The helical site considered here, on a DUF86 domain-containing protein from Eubacteriales, posed a problem of mixed chemistry. Leucine and phenylalanine side chains lay among charged and polar ones, so a binder had to cover greasy surface without stranding the groups around it. The binder was a nanobody, numbered sequentially along its chain. All structures and binding outcomes below were computed rather than measured.

Target sequence: MPRIEDSERDINIISHILDYCRDIETTHAEFSRSKEKFFLTRTYQNAVGMCVLQIGELVKHLSPAFTKAHPSIDWRSAARARDIYAHHYGRMDFEIAWETATTVIDELTAFCEEYLS

Starting nanobody: QVQLQESGGGLVQAGGSLRLSCAASGGTVSRYDMGWFRQAPGKEREFVAASFEGRGYTYYADSVRGRFTISRDNAKNTVYLEMNSLKPEDTAVYYCAANSSGDTSSLLEEYIEFWGQGTQVTVSS

Predicted starting complex, target first:
Amino acid sequence: MPRIEDSERDINIISHILDYCRDIETTHAEFSRSKEKFFLTRTYQNAVGMCVLQIGELVKHLSPAFTKAHPSIDWRSAARARDIYAHHYGRMDFEIAWETATTVIDELTAFCEEYLS
Amino acid sequence: QVQLQESGGGLVQAGGSLRLSCAASGGTVSRYDMGWFRQAPGKEREFVAASFEGRGYTYYADSVRGRFTISRDNAKNTVYLEMNSLKPEDTAVYYCAANSSGDTSSLLEEYIEFWGQGTQVTVSS
């Protein structure tokens, strides 16, 4: 059984993950959620990238009991989100970054909002 | 301070190929993010292709992906747009564009610092 401290810590982690997801949503809104603008604008890329990196670090700290109890999210892939940025010898694969920032983040946002409601 | 001069435009049949050149002077292309835009008659100027120096990637508008290739020749201080499988819809004035490469750089049209004069490409059916 999970300890009460693990449960409180997991809730806090999910709350912080949601904050970063909402920061990504705000950034998308500022750029009209445009893939073209994402590829053409370094500040858009950087703002989203920082949030994704922080989310990946937070996911790594979720208790094993939490991730086992919620298999609808691929926690392993979410924790590896930052590794997507490192595969090209100092060049970022922005197609993968866009997929992460849209599809993956949308799913994670929906989960976090439901969990915390 | 950088000045951009396009060349290589002309008339070509549908399915044909052209290579546009953008020669830079007063600055070195390796310090700039470079792009190509185009404007058809009666339409707004639209993005075509980009080459980002700082992060080392290229990006293409959906309408040209797979047919057009942007490239650089730093020794000649020149950027190219190789256009293959040309369609009548590609008829436009093509503009070379440049911004200083950096953390806040953007190739969105409203942020472009330097433009060439344009070169006409006409694709006949």
């Amino acid at each position: 059984m999970p300890r009460i401290e693990d449960s409180e810590r997991d809730i806090n982690i999910i709350s912080h993950i949601l904050d970063y997801c909402r920061d990504i949503e705000t950034t998308h809104a500022e750029f009209s959620r445009s893939k073209e603008k994402f590829f053409l604008t370094r500040t858009y890329q950087n703002a989203v990238g920082m949030c994704v990196l922080q989310i990946g670090e937070l996911v790594k700290h979720l208790s094993p009991a939490f991730t086992k109890a919620h298999p609808s999210i691929d926690w392993r892939s979410a924790a590896r989100a930052r590794d997507i940025y490192a595969h090209h010898y100092g060049r970022m694969d922005f197609e993968i970054a866009w997929e992460t920032a849209t599809t993956v983040i949308d799913e994670l946002t929906a989960f976090c909002e439901e969990y915390l409601s | 301070q950088v000045q951009l001069q396009e060349s290589g435009g002309g008339l070509v049949q549908a399915g044909g190929s052209l290579r546009l050149s953008c020669a830079a002077s007063g600055g070195t292309v390796s310090r700039y993010d470079m792009g190509w835009f185009r404007q058809a008659p009666g339409k707004e100027r639209e993005f075509v292709a980009a080459s980002f120096e700082g992060r080392g990637y290229t990006y293409y508008a959906d309408s040209v992906r797979g047919r057009f290739t942007i490239s650089r020749d730093n020794a000649k201080n020149t950027v190219y747009l190789e256009m293959n499988s040309l369609k009548p819809e590609d008829t436009a004035v093509y503009y070379c564009a440049a911004n200083s490469s950096g953390d806040t750089s953007s190739l969105l049209e409203e942020y472009i610092e330097f433009w060439g004069q344009g070169t006409q490409v006409t694709v006949s059916s």

The nanobody met the site through CDR2, CDR3 and framework residue Phe47, which rested on the target's Glu36 and Leu40. Each mutant was made from, and compared with, the current lead, initially this starting design.

## Asp103 and Tyr111

The first mutant carried Asp103→Glu and Tyr111→Asn in CDR3. Asp103 had grazed the target's Arg42, Thr43 and Asn46, while Tyr111 had no stable contact. The sequence containing both mutations was predicted to bind more tightly and became the current lead. Glu103 grazed the same residues and Asn111 made no lasting contact, so the interface did not explain the gain.

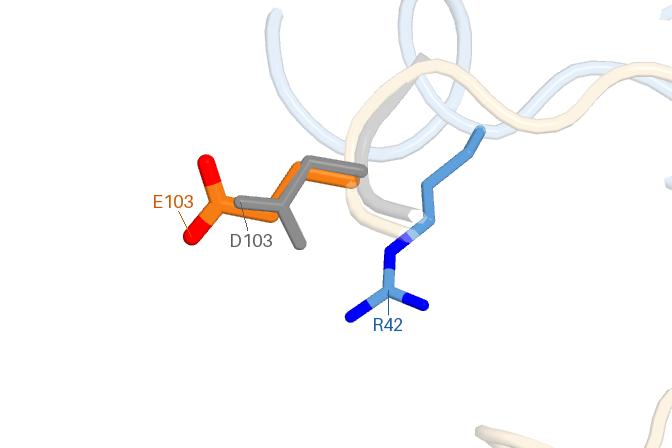
Asp103→Glu beside the target's Arg42, with the old side chain gray, the new one orange and target residues blue. Dashes in these pictures mark polar contacts in a single prediction; a bond that most other predictions lack is treated as absent in the text.

## Arg55 and Tyr57

Arg55→Leu and Tyr57→Asn were combined in CDR2. Arg55 had hydrogen-bonded to the target's Gln45 and Asn46 and lain against Phe94 and the like-charged Arg42. Tyr57 had contacted the target's Phe39 and Phe94 and hydrogen-bonded to Gln45 and the Phe39 backbone. Incorporating the pair was predicted to reduce affinity sharply, and no reliable complex emerged. Leucine cannot form side-chain hydrogen bonds and asparagine lacks a ring, so either could have contributed.

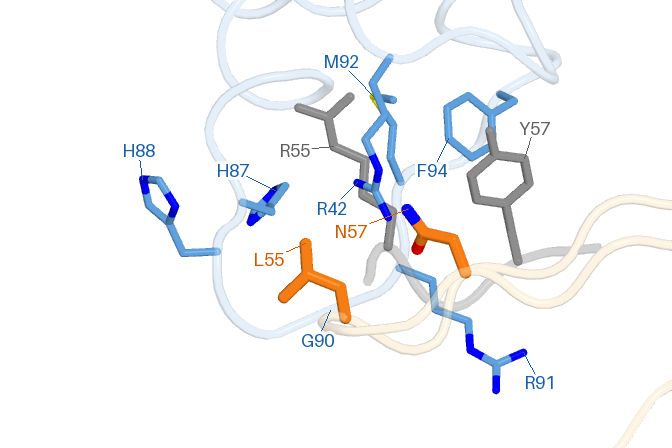
Arg55→Leu and Tyr57→Asn, with target residues including Arg42, Arg91 and Phe94.

## Tyr57

Tyr57→Ser removed the ring that had bridged the target's Phe39 and Phe94. Modeling suggested that the binder lost affinity. Ser57 only brushed Phe94, both hydrogen bonds disappeared, and the binder's Phe52 left the target's Phe39. Serine kept a hydroxyl but presumably lacked the reach and surface to use this patch.

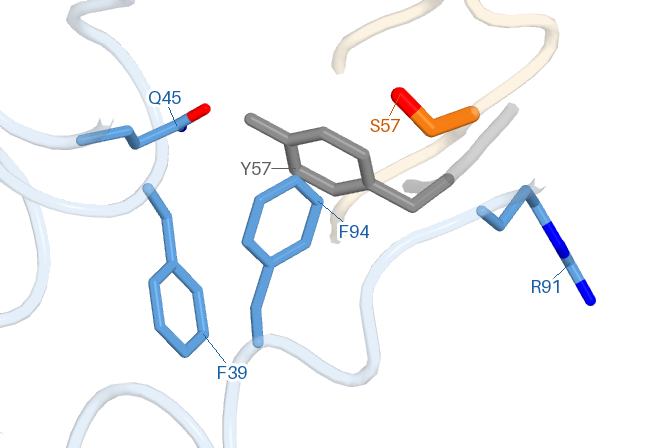
Tyr57→Ser among the target's Phe39, Gln45, Arg91 and Phe94.

## Gly56 and Ser105

Gly56→Ser in CDR2 accompanied Ser105→Tyr in CDR3. Gly56 had no steady partner, whereas Ser105 shared a backbone hydrogen bond with the target's Arg42. Given these mutations, the binder was expected to bind worse. Ser56 skimmed the target's Gly90 and Arg91, and Tyr105 kept the backbone bond while leaning on Arg42 and Thr43. The binder's Asp33 gained a salt bridge to Arg42, but its Phe47, Phe52 and Tyr57 each lost an interaction, suggesting that the added bulk disturbed the existing fit.

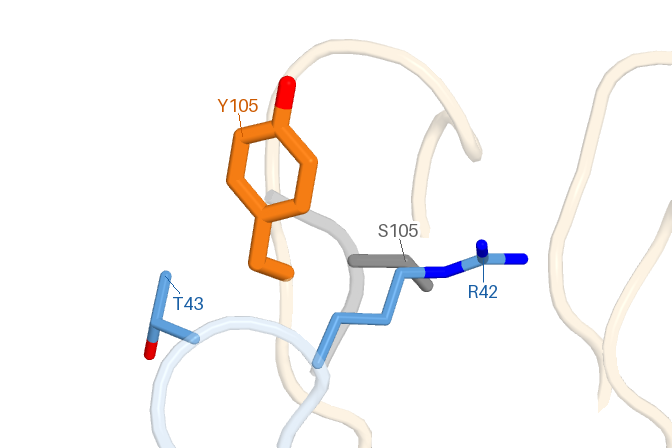
Ser105→Tyr beside the target's Arg42 and Thr43.

## Ala50 and Thr104

Ala50→Pro in CDR2 and Thr104→Ser in CDR3 replaced residues that lightly touched the target's Leu40 and Thr43, respectively. For predicted binding, the combination was harmful. Ser104 still grazed Thr43 and Pro50 pressed against Leu40, but the nanobody shifted. It gained contacts with the target's Arg42 while losing those with Glu36, along with the bond from its Tyr57 to the target's Phe39 backbone. Proline's rigidity may have been responsible, although it was not tested alone.

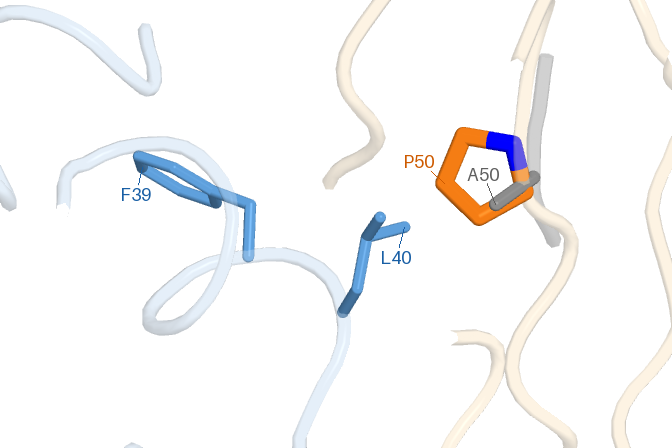
Ala50→Pro near the target's Phe39 and Leu40, with the old binder laid onto the new pose.

## Tyr59 and Ser106

Tyr59→His in CDR2 was paired with Ser106→His in CDR3. Tyr59 had covered the target's Glu36 and Phe39, and Ser106 had rested on Thr41. This sequence was predicted to bind more loosely. His106 stayed on Thr41, but His59 retained only Phe39, and the binder's Arg55 and Tyr57 each lost a hydrogen bond. A smaller ring at 59, a larger residue at 106, or both may have unsettled CDR2.

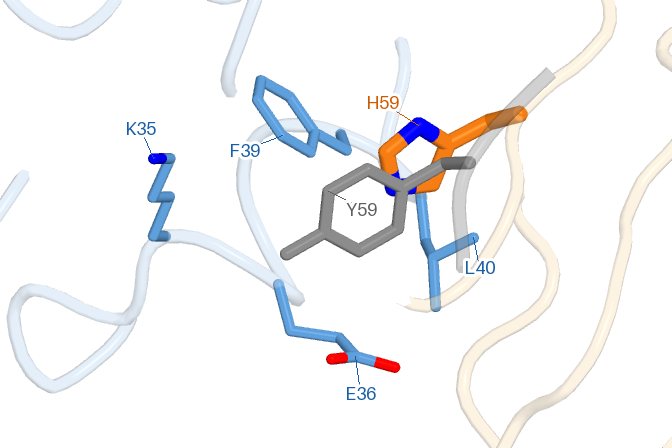
Tyr59→His with the target's Lys35, Glu36, Phe39 and Leu40.

## Tyr57 and Gly102

Tyr57→Arg replaced the ring between the target's Phe39 and Phe94, and Gly102→Arg altered a CDR3 residue whose backbone bonded to the target's Arg42. Incorporating both was predicted to reduce affinity greatly. Arg57 still reached Gln45 and Phe94 but abandoned Phe39, and Arg102 found no stable partner. New salt bridges from the binder's Asp33 and Arg65 to the target's Arg42 and Glu95, respectively, evidently did not compensate. Extra positive charge near Arg42 may have compounded the loss of the ring.

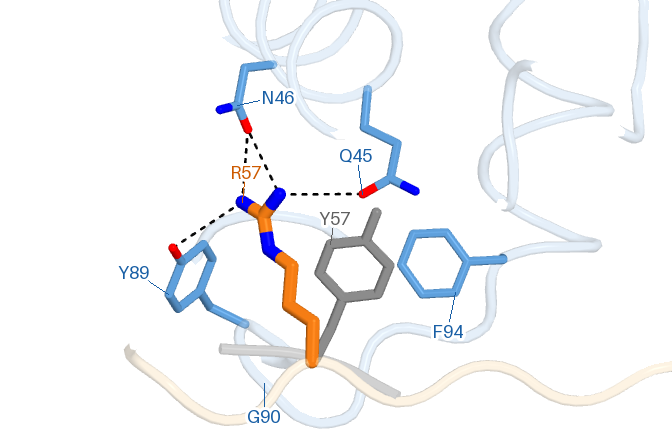
Tyr57→Arg near the target's Gln45, Asn46 and Phe94, with the old binder laid onto the new pose.

## Ser105 and Leu108

Ser105→Asp and Leu108→Asn both fell in CDR3. Ser105 had paired with the target's Arg42 backbone, and Leu108 had lain on Lys37 and Leu40. Modeling suggested a loss of affinity. Asp105 bonded to the target's Thr43 instead, Asn108 made only glancing contacts, and the binder's Gly102 also released Arg42. Weaker backbone anchoring and poorer hydrophobic cover were both plausible causes.

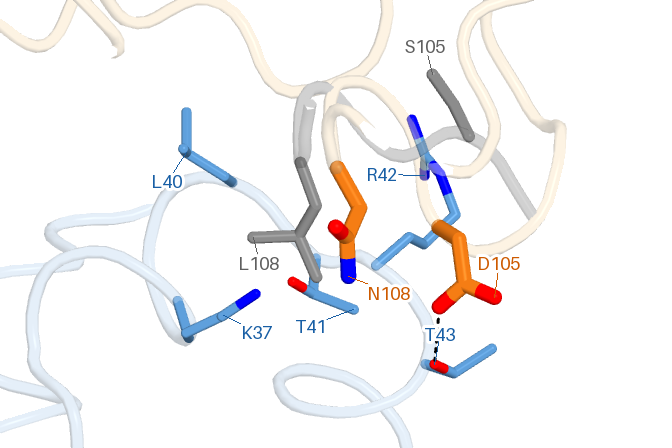
Ser105→Asp and Leu108→Asn with the target's Lys37, Leu40, Thr41, Arg42 and Thr43.

## Phe52

Phe52→Val shortened a CDR2 side chain that had contacted the target's Phe39 and Leu40. With this mutation the binder was expected to bind better, and it became the current lead. Val52 merely brushed Phe39, but the binder's Leu107 now settled against the target's Leu40. The smaller residue may have let CDR3 fit more closely.

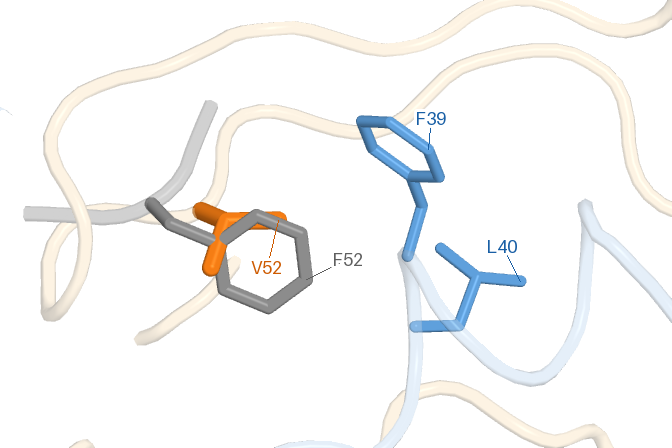
Phe52→Val beside the target's Phe39 and Leu40.

## Gly54

Gly54→Arg changed a CDR2 residue in marginal contact with the target's Arg42. For predicted binding, it was harmful. The contact remained marginal and offered no clear explanation, although a long cationic side chain might have been repelled by Arg42.

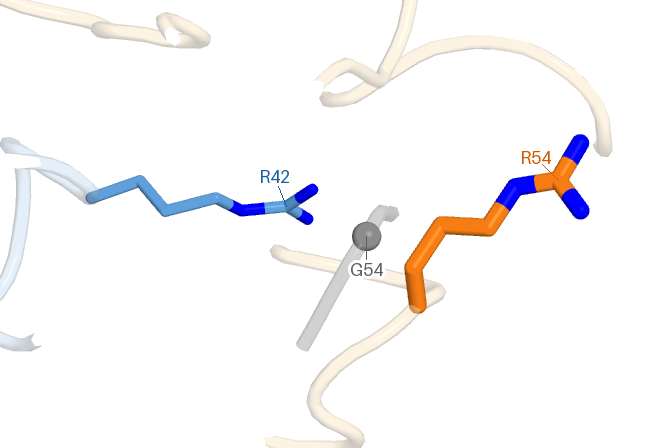
Gly54→Arg near the target's Arg42.

## Ser101

Ser101→Gln lengthened a CDR3 residue without a steady partner. The resulting sequence was predicted to bind about as tightly as the current lead, which was retained. Gln101 only grazed the target's Arg42, consistent with a peripheral position.

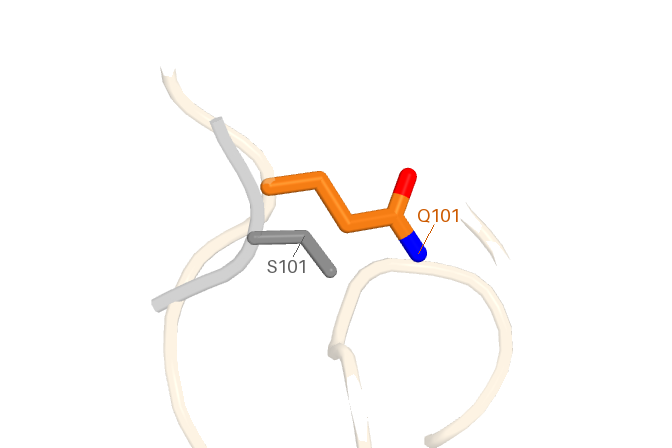
Ser101→Gln, with no target residue close enough to be drawn.

## Gly54 and Ile112

Gly54→Ser, at the fringe of the target's Arg42, was combined with Ile112→Val, at a CDR3 position with no stable contact. Incorporating them was predicted to leave affinity essentially unaltered, and neither was kept. Both positions behaved as before, although the binder's Gly56 and Tyr57 gained contacts with the target's Arg91. Position 54 thus seemed to tolerate a small neutral residue.

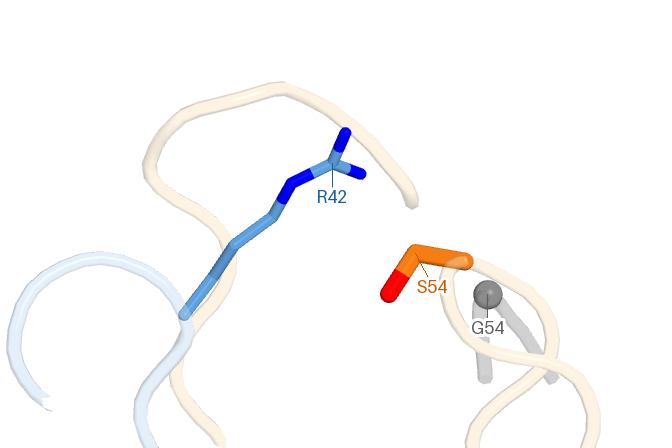
Gly54→Ser near the target's Arg42.

## Arg31 and Glu109

Arg31→Asp in CDR1 and Glu109→Asp in CDR3 changed residues with no persistent target contact. Modeling suggested that the binder gained affinity, and this mutant became the current lead. Neither aspartate engaged the target, but the binder's Glu103 now formed a salt bridge with the target's Arg42. A more negative binder or a subtly altered loop may have favored that pairing, though neither mutation could be credited alone.

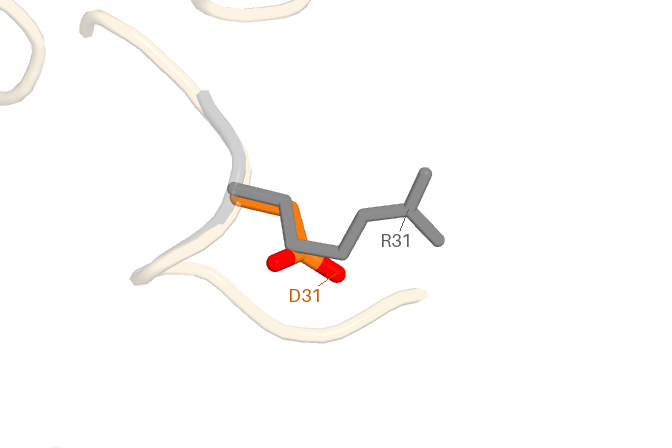
Arg31→Asp, with no target residue near enough to be drawn.

## Leu108

Leu108→Phe enlarged the side chain resting on the target's Lys37 and Leu40. The binder was then expected to bind far worse, and no dependable pose was found. Together with the earlier asparagine mutant, this suggested that the position required leucine's size and shape as well as its hydrophobicity.

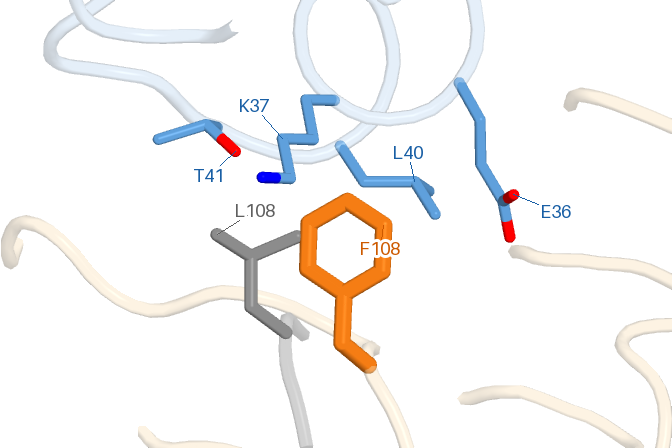
Leu108→Phe with the target's Glu36, Lys37, Leu40 and Thr41.

## Ser106

Ser106→Phe replaced a residue that by now only skimmed the target's Leu40 and Thr41. For predicted binding, it was severely harmful, leaving no credible complex. Position 106 lay between two binder residues bonded to the target's backbone, where a ring probably could not fit easily, in keeping with the earlier histidine mutant.

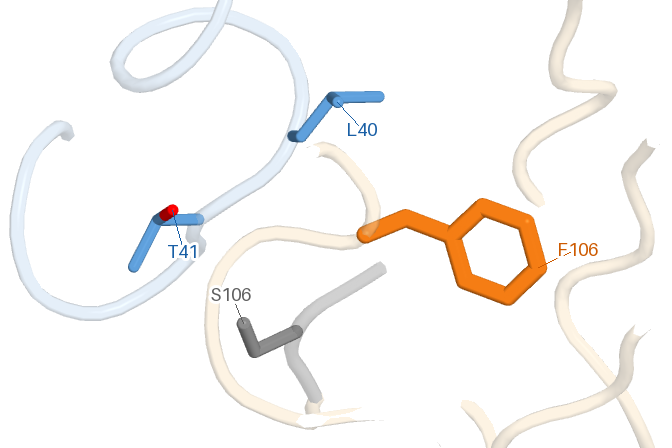
Ser106→Phe near the target's Leu40 and Thr41, with the mutant laid onto the earlier design's pose.

## Val52 and Arg55

Val52→Phe reversed an earlier mutation beside the target's Phe39, while Arg55→Gln replaced the residue bonded to Gln45 and Asn46. This sequence was predicted to bind much more loosely. Phe52 contacted the target's Leu40 and the binder's Leu107 lost its side-chain contact there. Gln55 only grazed the target's Arg42, and the binder's Tyr57 lost both hydrogen bonds. Since earlier leads had accommodated Phe52, losing arginine's reach was probably the larger cost.

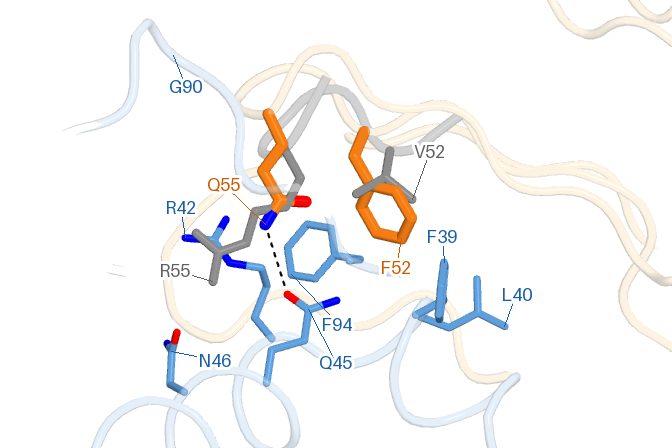
Val52→Phe and Arg55→Gln, with target residues including Phe39, Leu40, Arg42, Gln45 and Asn46.

## Ser105 and Ser106

Ser105→Gly and Ser106→Phe altered neighbors that had, respectively, bonded to the target's Arg42 backbone and brushed Leu40 and Thr41. Incorporating both was predicted to reduce affinity drastically, and the complex could not be placed reliably. Phe106 alone had done the same, so glycine's flexibility evidently offered no rescue, and its own effect remained unknown.

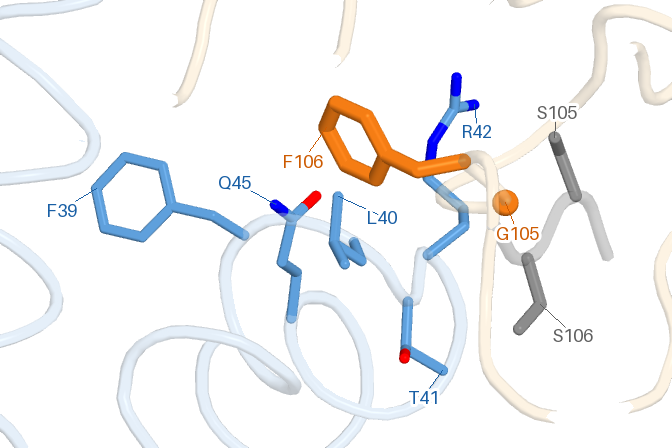
Ser105→Gly and Ser106→Phe near the target's Leu40, Thr41 and Arg42, with the mutant laid onto the earlier design's pose.

## Leu107

Leu107→Asp changed a CDR3 residue that held the target's Leu40 through both a backbone hydrogen bond and side-chain contact. Modeling suggested a large loss of affinity, with no trustworthy pose. Aspartate could in principle have kept the backbone bond, so the likely cost was burying a charge against a hydrophobic side chain.

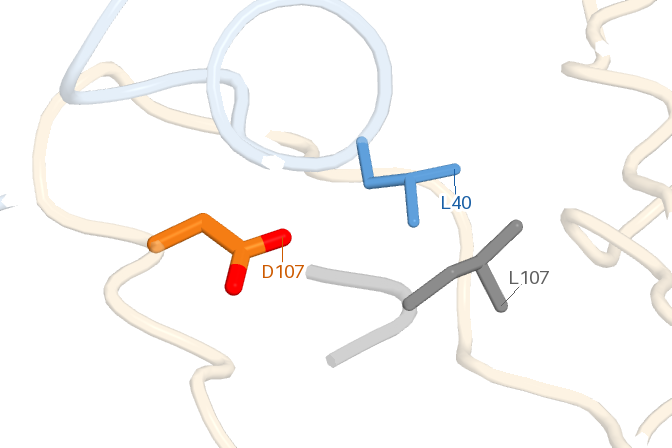
Leu107→Asp beside the target's Leu40.

## What the site favored

The best design carried Arg31→Asp, Phe52→Val, Asp103→Glu, Glu109→Asp and Tyr111→Asn. It had a confidently modeled interface and was predicted to bind far better than the starting nanobody.

Final nanobody: QVQLQESGGGLVQAGGSLRLSCAASGGTVSDYDMGWFRQAPGKEREFVAASVEGRGYTYYADSVRGRFTISRDNAKNTVYLEMNSLKPEDTAVYYCAANSSGETSSLLDENIEFWGQGTQVTVSS

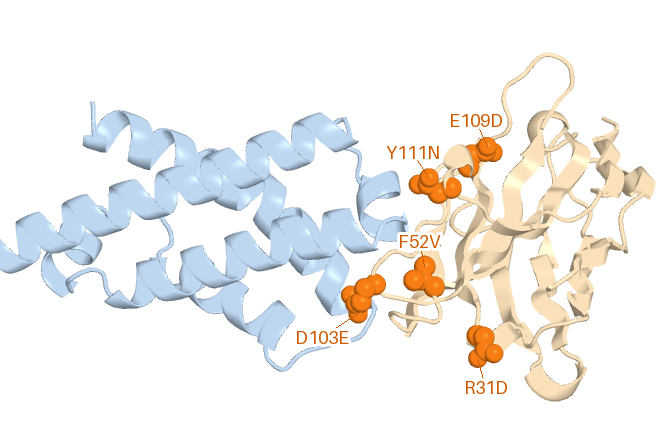
The final complex, with the target pale blue, the binder pale orange and side chains that differ from the start as orange spheres.

The predictions favored a binder that enclosed the target's Leu40 with Phe47, Leu107 and Leu108, and covered its Phe39 with Tyr57 and Tyr59. Tyrosine suited position 57 by combining aromatic contact with hydrogen bonding, while Arg55 supplied the length and donors to reach the target's Gln45 and Asn46. In CDR3, the backbones of Gly102, Ser105 and Leu107 fastened onto the target's Arg42 and Leu40, and acidic Glu103 engaged its Arg42 and Asn46.

Around these anchors, the predictions favored compact side chains, with valine at binder position 52, glycine or serine at 54 and serine at 106. They argued against rings at 106 or 108, a carboxylate at 107, additional positive charge near the target's Arg42, and shortening Arg55 or Tyr57.